# A nanobody against a plasmid stabilization protein from Nitrososphaerota

The target is a plasmid stabilization system protein from Nitrososphaerota, possibly one domain of it: MDVVGDKRDFNPVYEGLSDGPIKNVVKEIIKALKDDSIVGEHIRRNQIPQYYIQRHNIQILYRVALPQQWRLIYTFHTFNEGEKPKALLLELMNHDKYNKRFGYFKKASS

The starting binder is a 114-residue nanobody: DVQLQESGGGLVQAGGSLRLSCAASGSTISGLTAGWWRQAPGKEREFVARILSKRGKTLADSVKGRFTISIDSAENTLALQMNRLKPEDTAVYYCFAASDNDYWGQGTQVTVSS

The two are predicted to dock like this:
Amino acid sequence: MDVVGDKRDFNPVYEGLSDGPIKNVVKEIIKALKDDSIVGEHIRRNQIPQYYIQRHNIQILYRVALPQQWRLIYTFHTFNEGEKPKALLLELMNHDKYNKRFGYFKKASS
Amino acid sequence: DVQLQESGGGLVQAGGSLRLSCAASGSTISGLTAGWWRQAPGKEREFVARILSKRGKTLADSVKGRFTISIDSAENTLALQMNRLKPEDTAVYYCFAASDNDYWGQGTQVTVSS
């Protein structure tokens, strides 16, 4: 399937990575998606951060764990009924940004 | 926390076969980025194989056509089938998984004699 990266949350982050373990796994994920392979973990709809729903109007989210606690978030989108879906690479992020995005800092103050 | 336990290493003659296994606990291995690395004496640790789910397989050029990586979902294990072994394959083999952290096994010795 075709693979497209988000202009804000994926493309600049990916292009800014130096060669190394994180970028190598992202390249392998892109290759797998182009070969119609679903990779990573399916996120239950009730666990999808509102950020992605509001920004991308999606109902399906996948998460891939990368080395050094990085994450790739992607979805599938069908632009026209009956057409083959495209993989949309939504966000590539480090550990701190991922926890903030997914709300894993749930502690109350004090 | 994910724990990784390797098995299946040993001594084998050149041309022989071995199957390495990595039992995972604390998470389902098929939901992780998992693979094998190896370190020969006097060399840096090098990539051998990676699997992304049951389909997204990548092998190092030096082992393509000889090694196969797979997941046994029922046993929650990662496997490396090593065929047509060469003396150059002699190394400590490490299981690796990326989850909430990076996890490494303790390593298993593979020795290929002439």

The site spans the target's helical residues from Pro21 to Asp35, the loop from Asp36 to Val39, and a largely strand-forming stretch from Val64 to Arg71. Numbering runs sequentially along each chain, without an antibody scheme.

All structures here are models, and all binding outcomes are predictions drawn from them, not measurements. Each step mutates the parent sequence, meaning the best design so far. Mutated residues are always the binder's, and the residues they touch are the target's.

## CDR1 and CDR3 along the strand

Thr33 hydrogen-bonds to the backbone of the target's Ala65, and the backbone of Asp100 bonds to Gln69. Does Thr33Trp+Asp100Gln strengthen binding? No, predicted binding gets much weaker, and the model cannot place the binder reliably. Tryptophan may be too large here, though either mutation could be responsible.

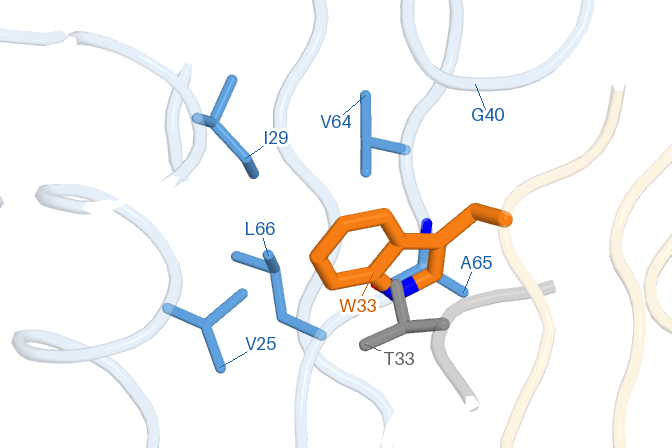
Thr33Trp near the target's Val25, Ala65 and Leu66, with the old side chain gray, the new one orange and target residues blue. Only one of the repeated predictions is pictured each time, with dashes for its possible hydrogen bonds; the text counts only contacts that most of the models share.

Ser99 bonds through its backbone to Arg71, and Asn101 hydrogen-bonds to Gln69. Is Ser99Ala+Asn101Tyr a gain, a loss or neutral? It is a predicted gain and becomes the parent sequence. Ala99 keeps the backbone bond, while Tyr101 lies against Gln69, perhaps offering a broader contact than asparagine. The binder's Thr58 gains a hydrogen bond to Glu28, and its Asp100 loses the one to Gln69. Neither mutation can claim the credit alone.

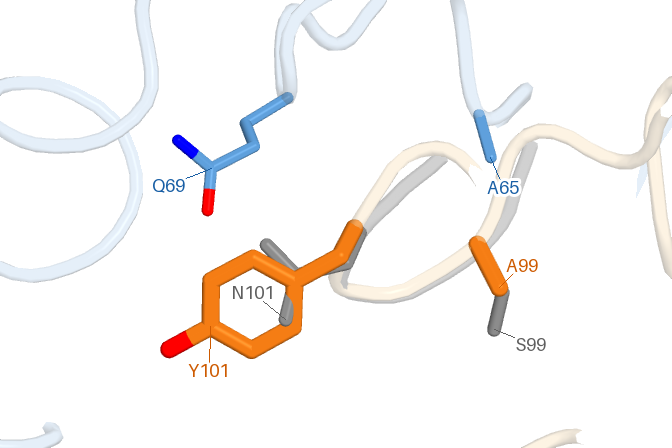
Ser99Ala+Asn101Tyr with the target's Ala65 and Gln69.

Gly31 grazes Glu41, and Ala98 rests on Leu66. Can you tell whether Gly31Arg+Ala98Leu improves or worsens binding? It worsens it sharply in the prediction. Arg31 only brushes Gly40 and Glu41. Leu98 reaches Ala65, Leu66 and Pro67, but the binder's Thr33 loses contact with Val25 and its Phe96 with Pro67. Added bulk may be lifting the neighbors away.

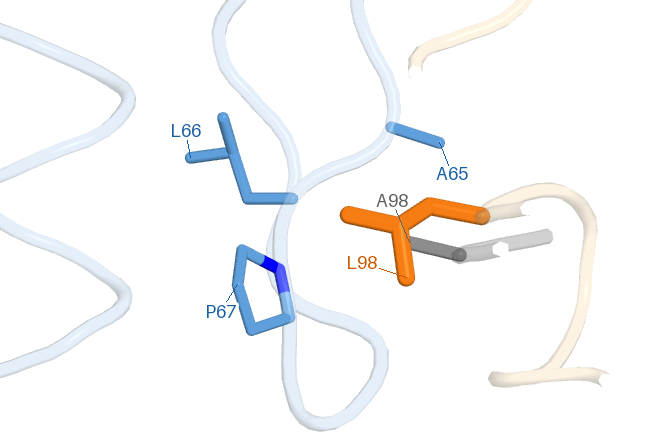
Ala98Leu against the target's Ala65, Leu66 and Pro67.

## CDR2 and CDR3 across the helix, loop and strand

Ser53 touches Val39 and hydrogen-bonds to the backbone of Gly40, while Ala98 still sits on Leu66. Would Ser53Thr+Ala98Leu strengthen the grip? No, the modeled grip weakens greatly, with no dependable binding position. Leu98 is common to this step and the previous one, which makes it a suspect.

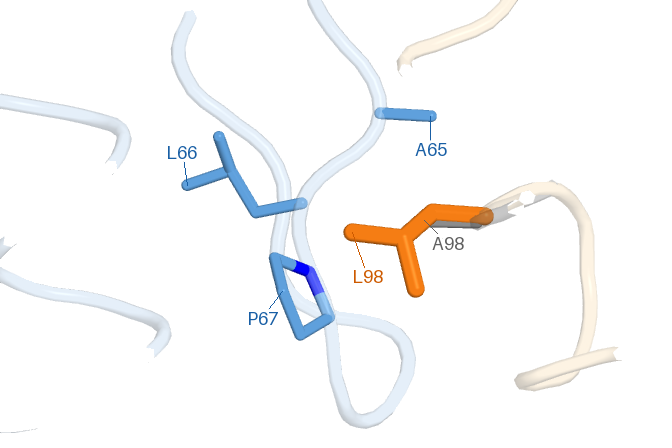
Ala98Leu overlaid on the parent's pose, with the target's Ala65, Leu66 and Pro67.

Leu52 nestles against Glu28, Ile29 and Val39, and Thr58 both touches and hydrogen-bonds to Glu28. Is Leu52Ile+Thr58Val predicted to bind more strongly? No, it appears far weaker, and its placement is uncertain. Valine lacks the hydroxyl that suits a glutamate, and isoleucine branches closer to the backbone than leucine; either could matter.

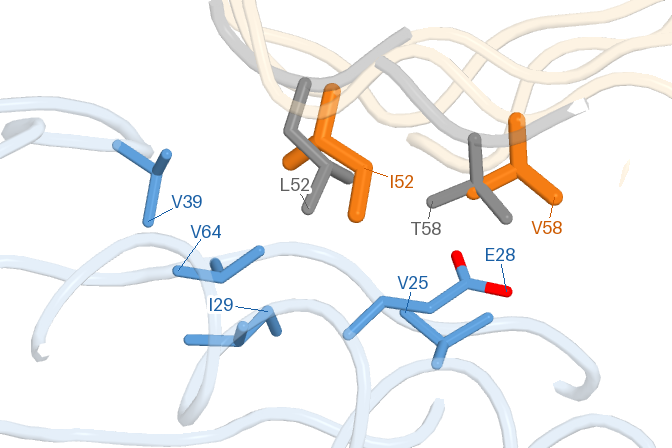
Leu52Ile+Thr58Val near the target's Glu28, Ile29 and Val39.

Ser53 meets Val39 and Gly40, while Asp102 lies on Pro67 and bonds to the backbone of Gln68. Should we expect Ser53Met+Asp102Gln to keep, gain or lose binding? It is likely to lose a great deal, and no convincing complex emerges. Both side chains grow longer, which may spoil contacts made at short range.

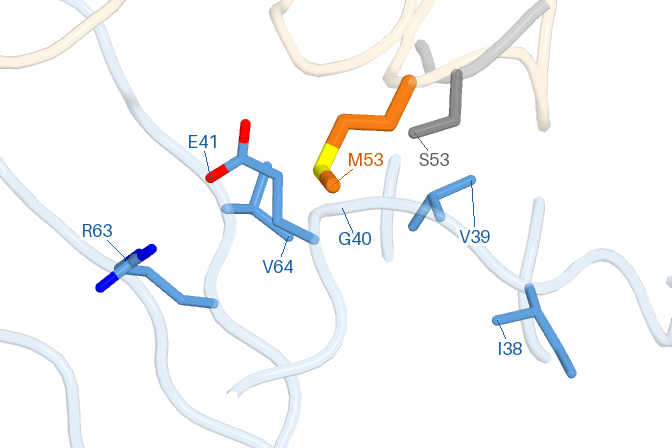
Ser53Met overlaid on the parent's pose, with the target's Ile38, Val39, Gly40 and Glu41.

Take Ser53, beside Val39 and Gly40, together with Ala98 on Leu66. Does Ser53Leu+Ala98Phe strengthen binding? No, predicted binding falls steeply, leaving the binder without a settled position. Two small residues become bulky, so crowding is plausible at either.

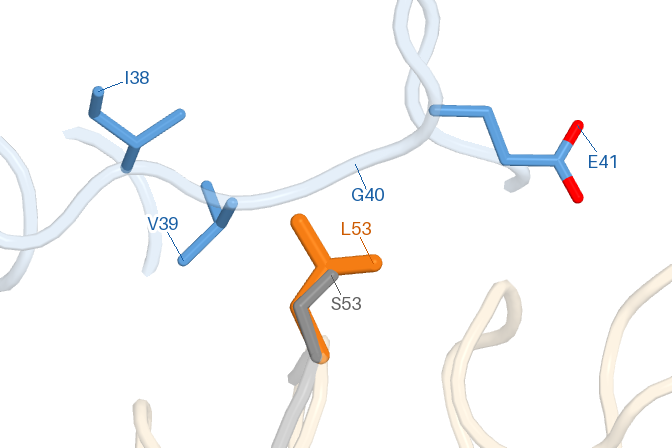
Ser53Leu overlaid on the parent's pose, with the target's Ile38, Val39, Gly40 and Glu41.

Thr58 hydrogen-bonds to Glu28, and Asp102 to the backbone of Gln68. How would you label Thr58Gln+Asp102Arg: gain, loss or neutral? It is a large predicted loss, with no trustworthy arrangement. Glutamine may overshoot its partner, and arginine reverses the charge of an aspartate well suited to accepting a backbone hydrogen bond.

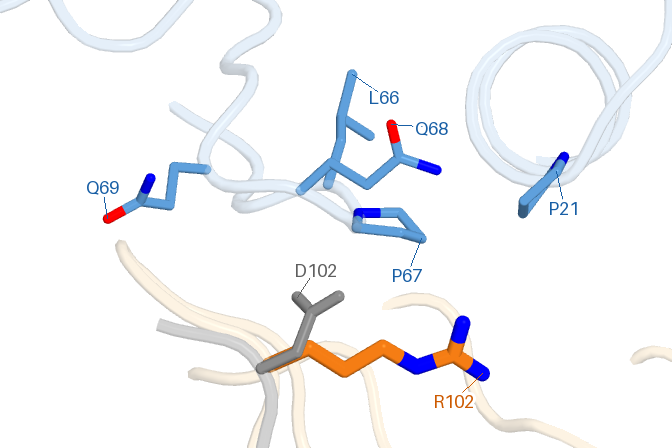
Asp102Arg overlaid on the parent's pose, with the target's Pro67, Gln68 and Gln69.

## CDR3 beside Gln69 and Leu66

Asp100 now only skims Gln69 and Arg71, while Tyr101 leans on Gln69. Does Asp100Ala+Tyr101Phe improve or worsen binding? The prediction is much worse, and the complex is poorly defined. A charge and a hydroxyl disappear, but the parent's contacts do not explain so large an effect.

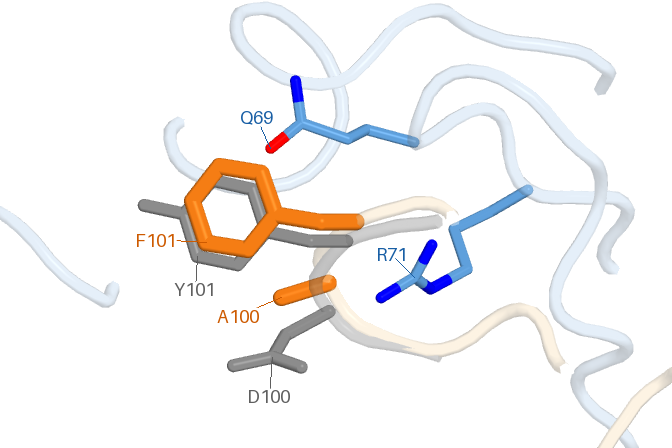
Asp100Ala+Tyr101Phe overlaid on the parent's pose, with the target's Gln69 and Arg71.

Ala98 puts a single methyl group against Leu66. Would Ala98Leu alone tighten the grip? No, the computed grip is far weaker, and the binder finds no reliable seat. This mutation is therefore enough to cause a large predicted loss, probably because there is little room here.

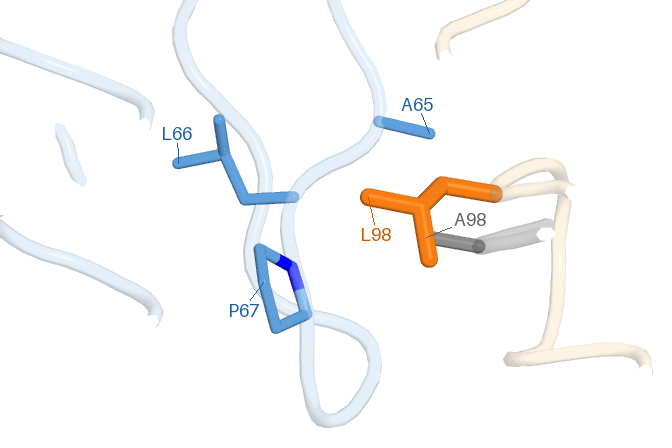
Ala98Leu beside the target's Ala65, Leu66 and Pro67.

## Around Val25 and Glu28

Leu52 contacts Glu28, Ile29 and Val39, and the backbone of Ala99 bonds to Arg71. Is Leu52Tyr+Ala99Gln predicted to bind more strongly? No, it appears much weaker, with its position unresolved. A tyrosine ring may not fit leucine's space, though Gln99 could also contribute.

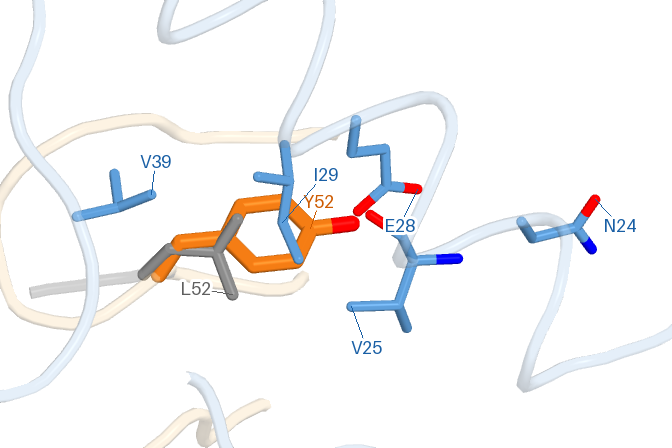
Leu52Tyr overlaid on the parent's pose, with the target's Val25, Glu28, Ile29 and Val39.

Thr33 touches Val25 and bonds to the backbone of Ala65, whereas Lys54 has no lasting partner. Is Thr33Val+Lys54Pro expected to keep, gain or lose binding? It is likely to lose heavily, and the model offers no credible docking. Valine removes a hydroxyl and proline constrains the CDR2 backbone; this step cannot separate the two effects.

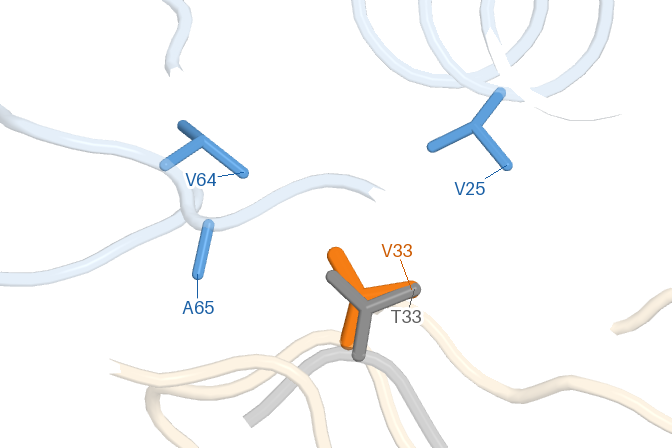
Thr33Val with the target's Val25, Val64 and Ala65.

Arg50 lies against Val25 and Glu28 and forms a salt bridge with the latter. Does Arg50Tyr strengthen binding? No, predicted binding gets far weaker, with no assured placement. Tyrosine cannot supply a positive charge, so the missing salt bridge is the likeliest reason.

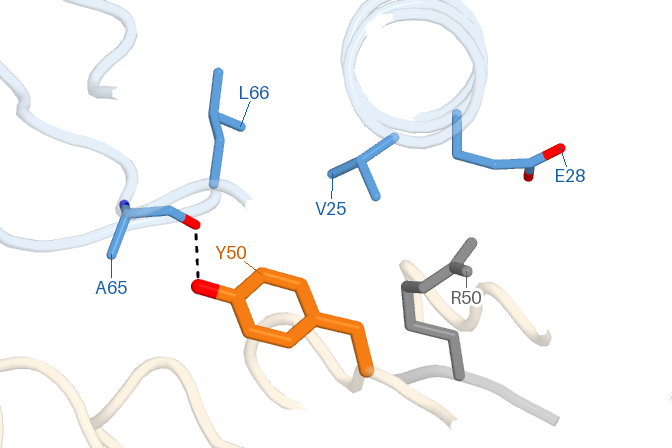
Arg50Tyr near the target's Val25 and Glu28.

Leu52 covers Glu28, Ile29 and Val39, and Asp102 engages Pro67 and Gln68. Is Leu52Asp+Asp102Ile a gain, a loss or neutral? It is a severe predicted loss, and the binder's orientation is unclear. Asp52 would bring like charge next to Glu28, and the Ile102 side chain cannot hydrogen-bond, so both are plausible causes.

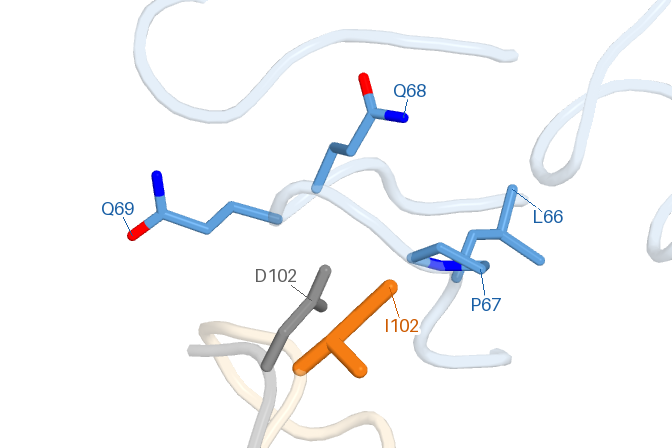
Asp102Ile overlaid on the parent's pose, with the target's Leu66, Pro67, Gln68 and Gln69.

## The Val39 loop and the neighboring strand

Ser53 touches Val39 and bonds to the backbone of Gly40, while Gly56 just reaches Ala32. Can you tell whether Ser53Thr+Gly56Ala improves or worsens binding? It improves predicted binding and becomes the parent sequence. Thr53 stays on Val39 but drops the Gly40 bond, and Ala56 still only grazes Ala32. The binder's Arg55 gains a hydrogen bond to the backbone of Asp35. The two added methyl groups may settle CDR2 into a more favorable shape, though their shares are unknown.

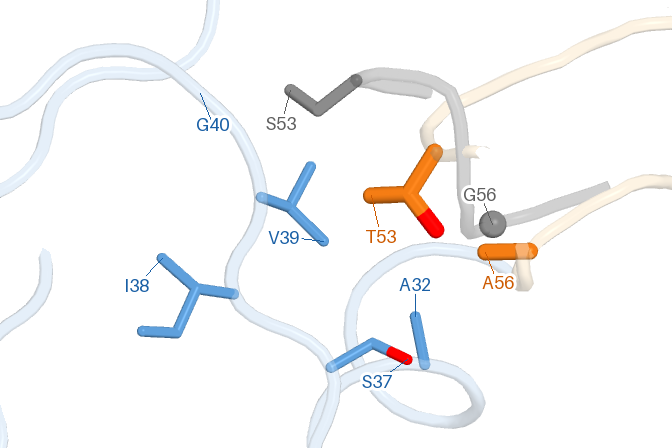
Ser53Thr+Gly56Ala with the target's Ala32, Ser37, Val39 and Gly40.

In this parent, Gly31 brushes Glu41, and Ala98 touches both Leu66 and Pro67. Would Gly31Arg+Ala98Leu strengthen the grip now? No, the predicted grip is again much weaker. Arg31 finds no stable partner. Leu98 adds Ala65, but the binder's Thr33 loses both Val25 and its Ala65 bond, and its Phe96 leaves Pro67, again suggesting a wedge.

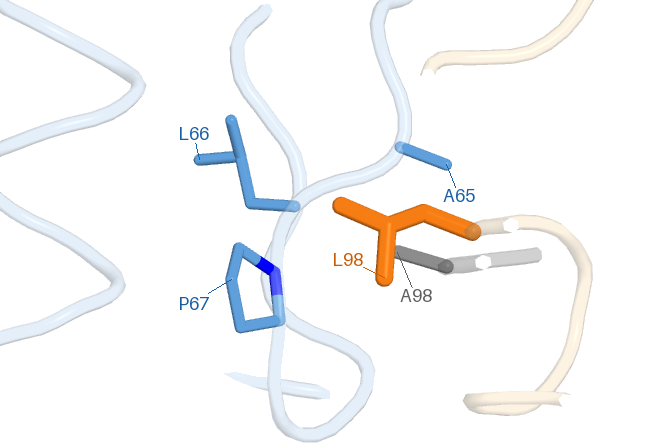
Ala98Leu next to the target's Ala65, Leu66 and Pro67.

Thr33 still touches Val25 and bonds to the backbone of Ala65. Is Thr33Val alone predicted to bind more strongly? Yes, it appears stronger and becomes the parent sequence. Val33 gives up the bond but stays on Val25, where a nonpolar side chain of threonine's size may fit better. The binder's Thr53 gains a hydrogen bond to Ser37, its Leu52 and Thr53 release Val39, and its Ala99 loses the Arg71 bond. This points to Lys54Pro as the earlier problem, although the parent was different then.

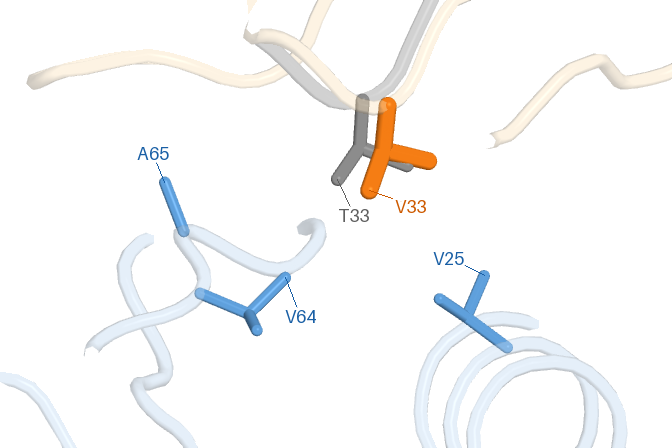
Thr33Val beside the target's Val25, Val64 and Ala65.

Ala98 rests on Leu66 and Pro67, and Asp100 skims Gln69 and Arg71. Should Ala98Leu+Asp100Glu keep, gain or lose binding? It is predicted to lose substantially. Glu100 remains peripheral, and Leu98 again adds Ala65. The binder's Leu52 regains Val39, but its Thr53 loses the Ser37 bond and its Phe96 loses Pro67. Crowding at position 98 remains the simplest reading.

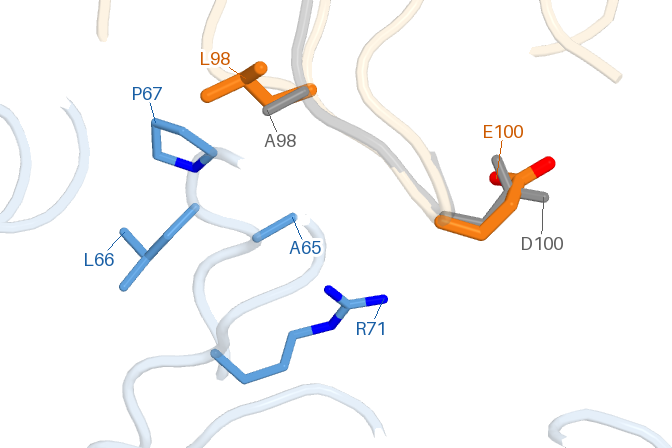
Ala98Leu+Asp100Glu with the target's Ala65, Leu66, Pro67 and Arg71.

## What the target wants

The best design carries Thr33Val+Ser53Thr+Gly56Ala+Ser99Ala+Asn101Tyr: DVQLQESGGGLVQAGGSLRLSCAASGSTISGLVAGWWRQAPGKEREFVARILTKRAKTLADSVKGRFTISIDSAENTLALQMNRLKPEDTAVYYCFAAADYDYWGQGTQVTVSS

It is predicted to bind far better than the start, and its modeled interface is well defined.

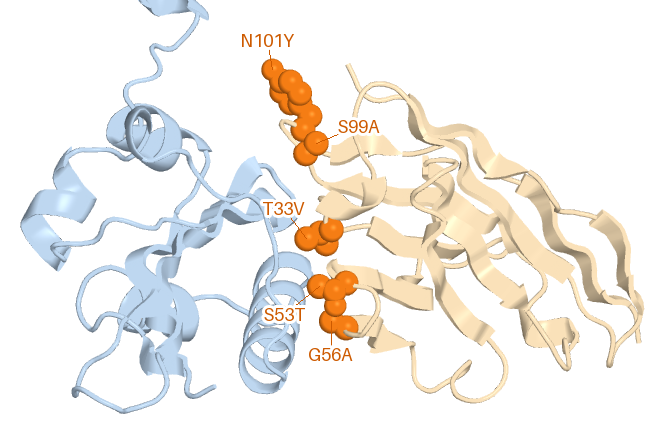
The whole final complex, with the target pale blue, the binder pale orange and side chains that differ from the start as orange spheres.

Against the target's helix, the predictions favor a compact nonpolar Val33 on Val25, a positive Arg50 paired with Glu28, Leu52 on Glu28 and Ile29, and a Thr58 hydroxyl for Glu28. The binder's framework Trp37 covers Pro21. At the target's loop, they favor a small polar Thr53 bonding to Ser37, with Arg55 reaching the backbones of Asp35 and Asp36.

Along the strand, they favor a small Ala98 on Leu66 and Pro67, leaving Phe96 seated on Pro67. Aromatic Tyr101 lies on Gln69, and short, acidic Asp102 bonds to the backbone of Gln68.

The clearest things to avoid are leucine at 98 and tyrosine in place of Arg50, each tested alone. Paired mutations also caution against bulk at 33 and 53, proline at 54, and replacing Leu52, Thr58 or Asp102. In these models, a larger side chain helps little if its new contacts cost its neighbors theirs.